Client: What surface does this antibody Fv cover on its target, Immunity protein 8 from Bacillaceae?
Target sequence: MIIPKLYDLFILEEEWGKYEKDFKVTVEAFIGSNGKEEHEEVFTFYVVSPTYLDVVTAKSSVEVGRGLIIMKDFNIGVVETQITRLLPHCSGDTWEKVSMLLNRYGYGEYEKHPFL
Starting binder: VH: EVQLVESGPALVKPTQTLTLTCSFSGFSVSKSYVYLSWIRQPPGKALEWLALIPVFGSAKYITYSSSLKTRLTISKDTSKSQVVLTMTNMDPVDTATYYCARMDRSDSVLNQYLNLWGRGTLVTVSS VL: QPVLTQPPSASGTPGQRVTISCSGSSSNIGNNYVSWYQQVPGTAPKLLIYGNDERPSGVPDRFSGSKSATSASLAISGLQSEDEADYYCAALVYRPGTHYVFGGGTKLTVL

A model of the two together, with the target as the first chain:
Amino acid sequence: MIIPKLYDLFILEEEWGKYEKDFKVTVEAFIGSNGKEEHEEVFTFYVVSPTYLDVVTAKSSVEVGRGLIIMKDFNIGVVETQITRLLPHCSGDTWEKVSMLLNRYGYGEYEKHPFL
Amino acid sequence: EVQLVESGPALVKPTQTLTLTCSFSGFSVSKSYVYLSWIRQPPGKALEWLALIPVFGSAKYITYSSSLKTRLTISKDTSKSQVVLTMTNMDPVDTATYYCARMDRSDSVLNQYLNLWGRGTLVTVSS
Amino acid sequence: QPVLTQPPSASGTPGQRVTISCSGSSSNIGNNYVSWYQQVPGTAPKLLIYGNDERPSGVPDRFSGSKSATSASLAISGLQSEDEADYYCAALVYRPGTHYVFGGGTKLTVL
């Protein structure tokens, strides 16, 4: 049984609107098997505000919400907490199974895109 | 024993490029996600952070002081246990003691702090 | 760019309690972990407090840290002559852009 663990968390990109409550922050989470020294896979999450979603859906009418962490005010500590809370629910016998479960919440770097 | 030693020139002329090396040893395998940071301190003035680099992780996540970003480059050579800082277009106001330090973390990956400091190296910029 | 503000100086007599403040904002102090560093003149800084209120091994329990939504505080009880030093607060800040920031420092004089 592999229990995923967070090894590191980085901000990759930031988009801020005119006001502090309009944001999209791309984070990368280094996740691996508890008890190993190195992470196994990097997962991307998009931390967005409701204001950001209002702006985007005003243009596109609809968005699919995979990989979103939605919060009113940006707080990286809350992001870490939410990711850490997800991890026990993504346990499995192989890393491939763990990765598949994590991909329900974020975008793993090894996920094969159907339209490349 | 964990150690950090800064090395580089004591004197640099204005407009020249400064190259500083931080040599490190004694890092535990269990601390594979530690970072090194460069900090400077002009004589009689406050500490100023310059740059941050993961030691044994991806170099993709290097960050720099926003005010100095265009002048700074940091790189690592883990086979030599070294991190190198380059600062271009030196000016007399850049005269300072330059420190490298190891940033450690606790249970939270966000609780990071400069736990181990080198002794520092004084760099004087004069014409 | 947010700046961590410390009083430039503080003083006390041996045995007294001294408090050094570090003022900022929710984005640099409230949302992030605060550390404190001690620098004896002529030496490199030394970690004194991490994680807002944690002491590393070897730091006496007369040093303590605390944090609120916009400020952090270092308290030194039972002041001793060897506590005469410069004290810096600092934080790793993630907005805007990940960066480490120091306060301006406080020179503590023991009278």

Consultant: An acidic stretch of strands, with nearby loops and a helix. The heavy chain covers Y7, D8, F10, E28, F30 and E80, the light chain reaches E14, W16, E20 and N75, and both meet I76. Binder residues carry H: or L:, numbered sequentially along each chain, and target residues have no prefix. None of these binders has been made or assayed, so structures and outcomes alike are computed.

Client: Take H:S32V + H:Y61E + L:R95I. H:S32 has no lasting contact, H:Y61 rests on F10 and F30 and hydrogen-bonds to E28, and L:R95 lies against W16 and F74 and pairs with E20. What does this do to predicted affinity?

Consultant: It reduces it sharply, and no reliable pose emerges. Plausibly, glutamate is unwelcome beside E28 and isoleucine cannot replace a salt bridge. The starting binder remains the parent, the best design so far.

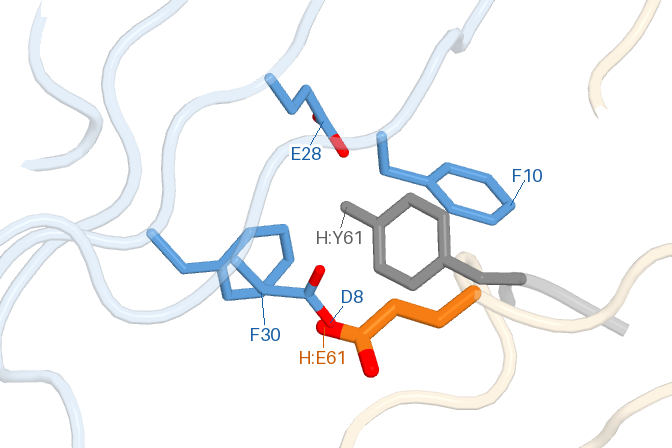
H:Y61E near D8, F10, E28 and F30, with the old side chain gray, the new one orange and target residues blue. These views use one predicted model apiece and draw its polar contacts as dashes; the text counts only contacts that most of the models share.

Client: H:Y33 touches Y7 and E38 and hydrogen-bonds to H39, H:S108 bonds to E80, and H:L110 leans on I76 and E80. Does H:Y33D + H:S108L + H:L110F compromise recognition?

Consultant: Yes, severely in the prediction, which cannot place the binder with confidence. Removing a ring and a hydrogen-bonding serine while adding bulk near the helix could each contribute.

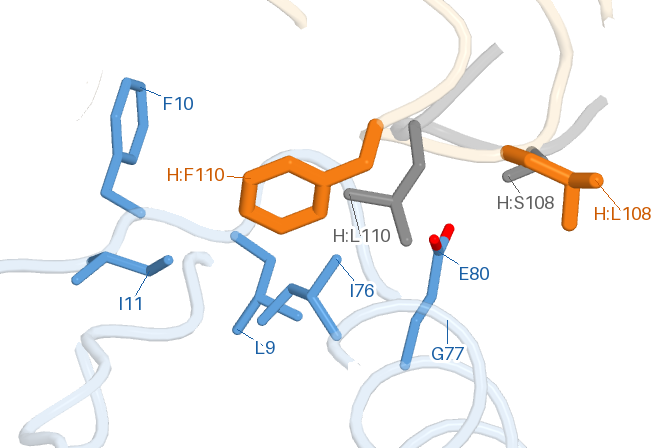
H:L110F and H:S108L with L9, F10, I11, I76, G77 and E80.

Client: H:V29 has no stable contact, H:V109 sits against D8 and E80 with a backbone bond to E80, and L:N32 grazes I76. What would you anticipate from H:V29A + H:V109S + L:N32D?

Consultant: A steep predicted decline, with no trustworthy pose. Serine offers less nonpolar surface than valine, which may matter, but three changes share the blame.

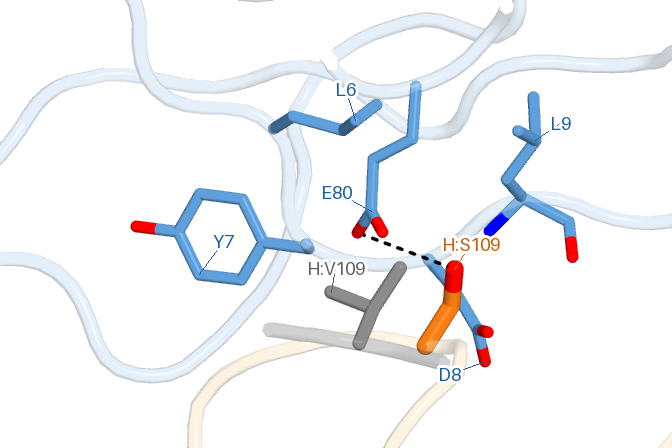
H:V109S among L6, Y7, D8, L9 and E80.

Client: H:Y35 bonds to D8 and touches F10, H:R105 pairs with D8 and bonds to the Y7 backbone, and H:L110 meets I76 and E80. What's H:Y35K + H:R105N + H:L110V likely to do to binding?

Consultant: Enhance it, by the prediction, so this becomes the parent. H:K35 forms a salt bridge with D8 and still touches F10, while H:N105 has no lasting contact. H:V110 adds L9, H:V109 gains Y7, and H:Y33 trades its bonds to H39 for one to E40. Lysine apparently takes over as D8's partner, and the smaller valine may seat the loop better, though neither effect is isolated.

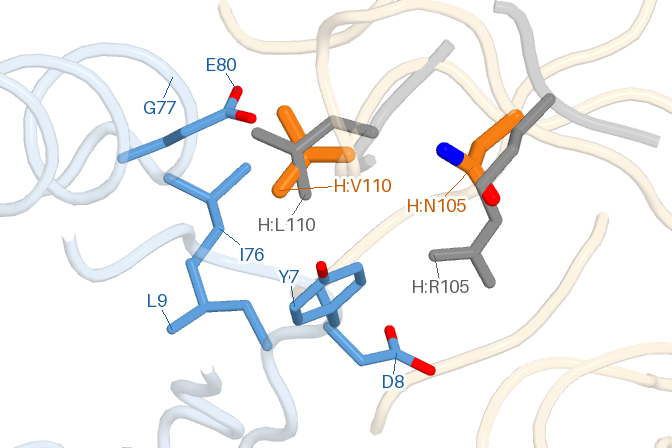
H:L110V and H:R105N with Y7, D8, L9, I76, G77 and E80.

Client: H:S30 makes no stable contact, H:Y61 now covers F10, L12 and F30 while bonding to E28, and H:V110 meets L9, I76 and E80. How does H:S30N + H:Y61F + H:V110Y stack up against the parent?

Consultant: Far behind in predicted binding. The pose shifts, H:F61 loses E28 and L12, and H:Y110 bonds to the L9 backbone but leaves E80. L:R95 gains a salt bridge to E14, while H:K35 and H:P54 come off F10. The missing hydroxyl at H:61 and the bulk at H:110 are both suspects.

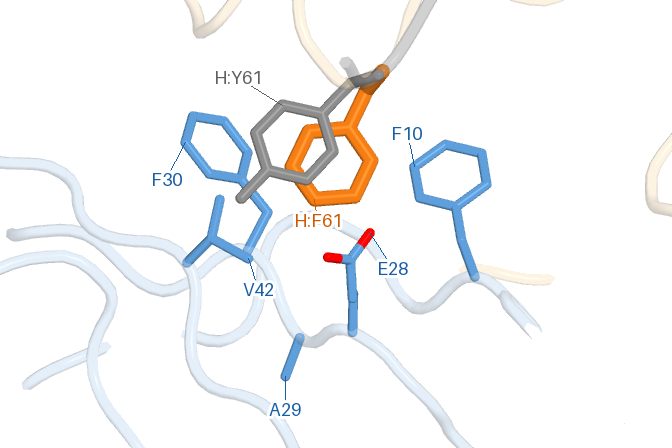
H:Y61F with F10, E28, A29, F30 and V42, the old binder superposed on the new pose.

Client: Evaluate H:S32K + H:Y61N + H:V109N. H:S32 is free, H:Y61 holds the aromatic patch and E28, and H:V109 nestles among L6, Y7, D8 and E80.

Consultant: It is predicted to underperform the parent badly. H:K32 only skims G35 and E38, H:N61 bonds to D8 instead of E28, and H:N109 bonds to E80 and the L6 backbone. The pose moves, and H:Y33 loses E40. The new polar contacts apparently cannot replace the fit of tyrosine and valine.

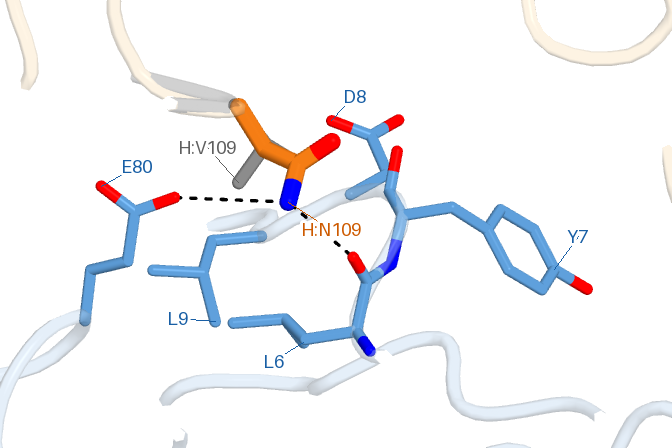
H:V109N beside L6, Y7, D8, L9 and E80.

Client: H:Q112 brushes D8, L:N31 bonds to N75 and the F74 backbone, and L:Y94 lies on I11 and I76. What does H:Q112K + L:N31S + L:Y94V do to affinity?

Consultant: The predicted affinity falls a long way. H:K112 still only brushes D8, L:S31 loses the hydrogen bonds, and L:V94 keeps both isoleucines. The H:Y33 bond to E40 also goes. Serine may be too short to do the asparagine's job.

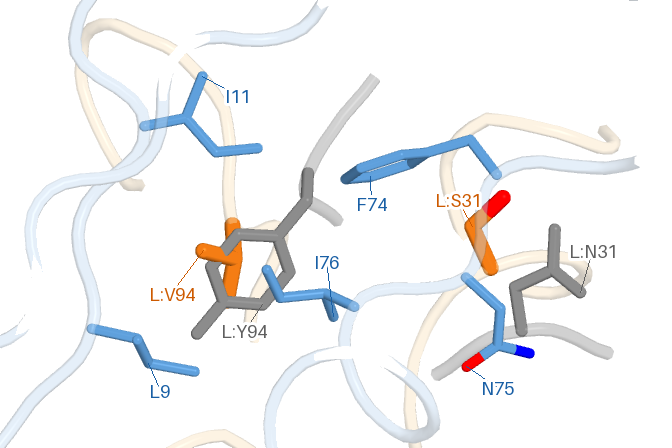
L:Y94V and L:N31S with L9, I11, F74, N75 and I76.

Client: H:K35 pairs with D8, H:S108 bonds to E80, and L:N31 holds F74 and N75. Does H:K35Y + H:S108G + L:N31H compromise recognition?

Consultant: Yes, it is predicted to suffer greatly, and the pose is undetermined. Tyrosine at H:35 is compatible with the starting pose, but with H:R105 gone, restoring it presumably leaves D8 without a positive partner. Glycine also removes the hydroxyl that serves E80.

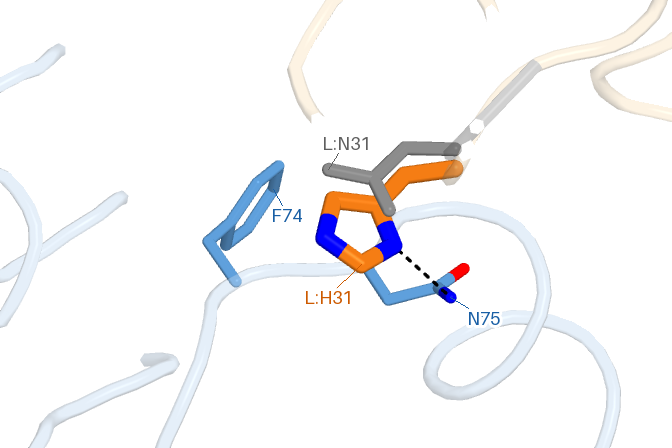
L:N31H next to F74 and N75.

Client: H:V109 fits between the first strand and E80, L:N32 grazes I76, and L:Y94 covers I11 and I76. What would you anticipate from H:V109M + L:N32D + L:Y94G?

Consultant: A large computed decline, without a dependable pose. Methionine may be too long for the valine's space, and glycine leaves no side chain to cover the isoleucines.

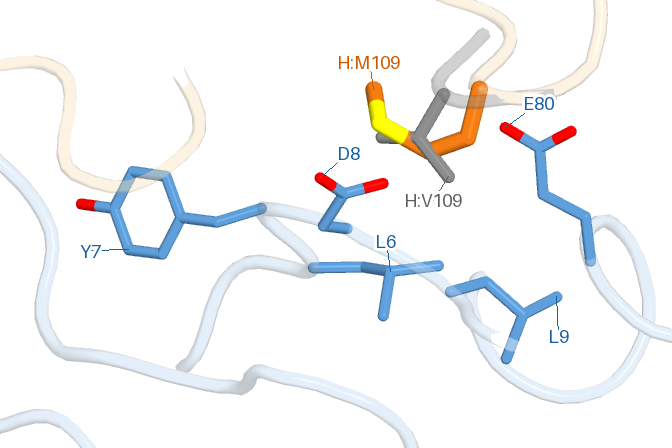
H:V109M with L6, Y7, D8, L9 and E80.

Client: H:K35 pairs with D8, L:R95 touches W16 and pairs with E20, and the L:G97 backbone bonds to E14. What's H:K35E + L:R95K + L:G97K likely to do?

Consultant: Diminish predicted binding greatly. H:E35 puts a negative charge beside D8, L:K95 keeps W16 but loses E20, and L:K97 loses the bond to E14. Repulsion is a likely contributor, and lysine here fails to reproduce arginine's salt bridge despite sharing its charge.

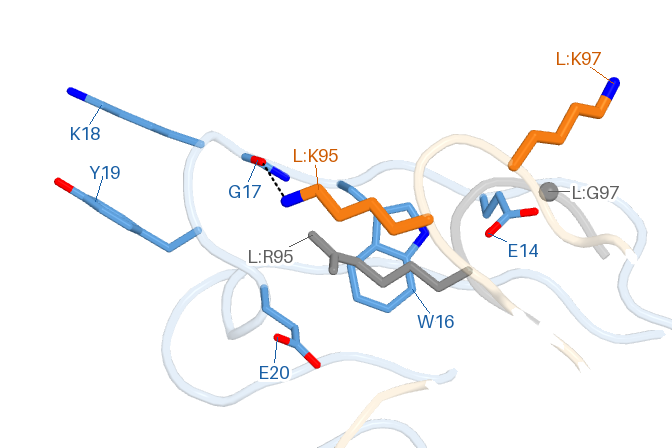
L:R95K and L:G97K with E14, W16, G17, K18, Y19 and E20, the old binder overlaid on the new pose.

Client: H:Y33 rests on Y7 and F30 and bonds to E40, H:V109 touches L6, Y7, D8 and E80, and L:T98 skims I11 and E14. How does H:Y33S + H:V109Y + L:T98L stack up?

Consultant: Far behind the parent in the prediction, with no credible pose. The variant probably strips a useful ring from one site and crowds another with one.

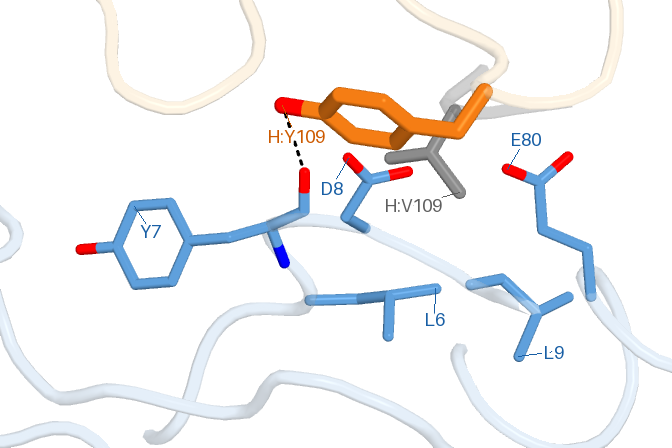
H:V109Y amid L6, Y7, D8, L9 and E80.

Client: Evaluate H:K60D + H:V110T + L:N32G. H:K60 touches L12 and pairs with E28, H:V110 meets L9, I76 and E80, and L:N32 grazes I76.

Consultant: It is expected to underperform the parent. H:D60 loses the salt bridge, and L:G32 has no lasting contact. H:T110 gives up L9 but bonds to E80 through both side chain and backbone. Losing E28's positive partner may outweigh those bonds.

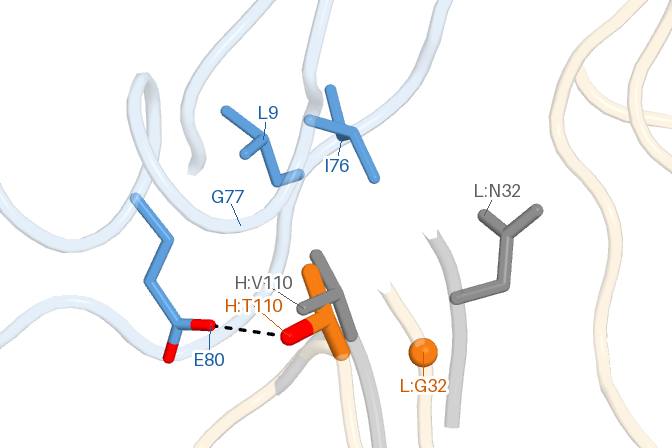
H:V110T and L:N32G with L9, I76, G77 and E80.

Client: L:N32 brushes I76, L:Y94 lies on I11 and I76, and L:R95 engages W16 and E20. What does L:N32S + L:Y94L + L:R95H do to affinity?

Consultant: It lowers the predicted affinity. L:S32 makes no stable contact, L:L94 keeps I11 but swaps I76 for F74, and L:H95 retains only W16. Histidine is shorter than arginine and mostly neutral, which could explain why E20 is lost.

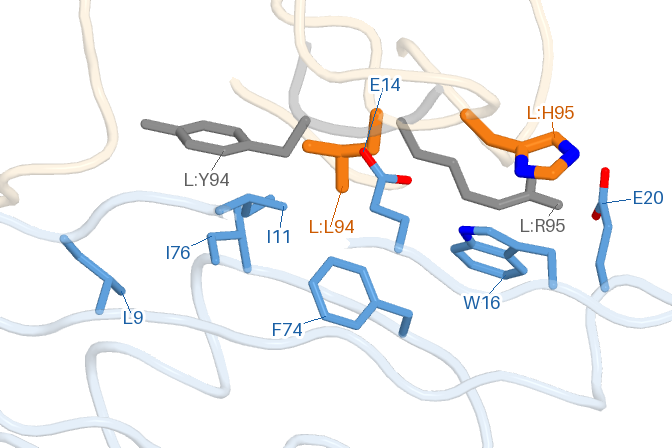
L:Y94L and L:R95H with L9, I11, E14, W16, E20, F74 and I76.

Client: H:S32 is free, H:S108 bonds to E80, and H:V109 sits against L6, Y7, D8 and E80. Does H:S32R + H:S108Y + H:V109S compromise recognition?

Consultant: Yes, heavily in the prediction. H:R32 gains a salt bridge to E40, but H:Y108 touches E80 without bonding. H:S109 bonds to E80 and the L9 backbone while losing L6 and Y7. As with asparagine there, extra hydrogen bonds seem a poor exchange for valine's packing.

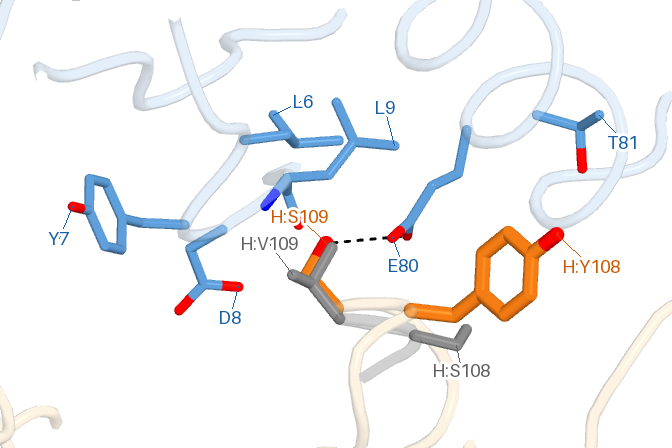
H:V109S and H:S108Y with L6, Y7, D8, L9, E80 and T81.

Client: H:S32 has no lasting contact, H:V110 meets L9, I76 and E80, and L:P96 skims E14. What would you anticipate from H:S32D + H:V110T + L:P96D?

Consultant: A predicted improvement, making this the parent. H:T110 keeps I76 and again bonds to E80 through side chain and backbone, this time with H:K60 intact. Threonine has valine's shape plus a hydroxyl, which plausibly suits this partly polar site. L:D96 gains a backbone bond to E14 despite their like charges, and contacts explain nothing about H:D32, which stays free. No single mutation can take the credit.

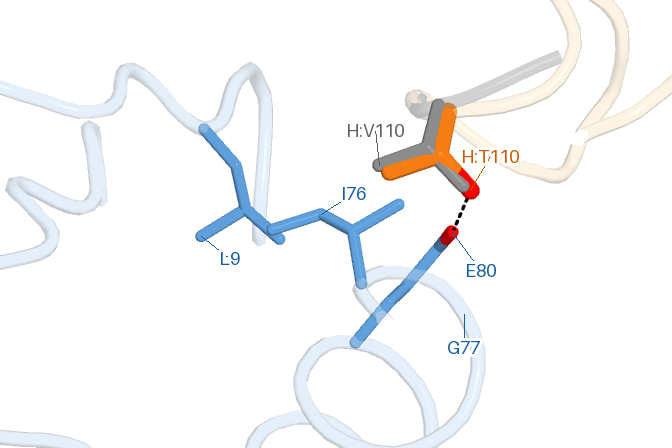
H:V110T beside L9, I76, G77 and E80.

Client: Which design is best overall?

Consultant: That one, which carries H:S32D + H:Y35K + H:R105N + H:L110T + L:P96D relative to the start. It is predicted to bind far better than the starting binder, and its interface is modelled with confidence.
Final binder: VH: EVQLVESGPALVKPTQTLTLTCSFSGFSVSKDYVKLSWIRQPPGKALEWLALIPVFGSAKYITYSSSLKTRLTISKDTSKSQVVLTMTNMDPVDTATYYCARMDNSDSVTNQYLNLWGRGTLVTVSS VL: QPVLTQPPSASGTPGQRVTISCSGSSSNIGNNYVSWYQQVPGTAPKLLIYGNDERPSGVPDRFSGSKSATSASLAISGLQSEDEADYYCAALVYRDGTHYVFGGGTKLTVL

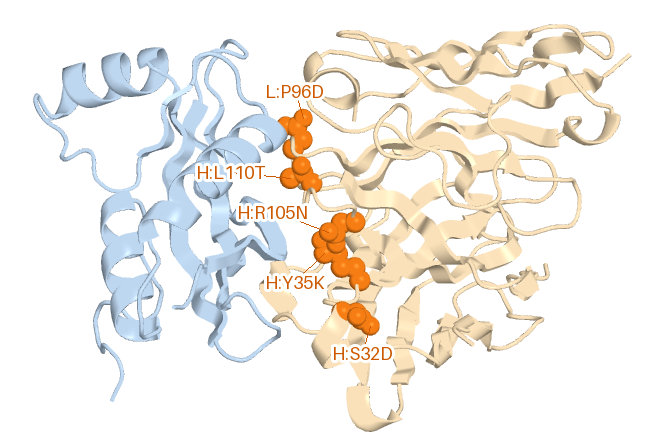
The whole final complex, with the target pale blue, the binder pale orange and side chains that differ from the start as orange spheres.

Client: So what does this target want from a binder?

Consultant: The mutations come in groups, so each preference is an inference. The predictions favor positive partners for its acids: H:K35 for D8, H:K60 for E28 and L:R95 for E20. They favor tyrosines that both pack and hydrogen-bond, H:Y33 at Y7 and E40 and H:Y61 at F10, F30 and E28. Around E80 they favor compact side chains: serine at H:108, valine at H:109, and threonine or valine at H:110. On the light chain, they favor L:N31 bonding to F74 and N75, L:Y94 covering I11 and I76, and backbone bonds to E14 from L:96 and L:97.

They disfavor acidic side chains facing D8 or E28, rings at H:108 to H:110, shrinking those tyrosines, and trading the packing of H:V109 for polar contacts.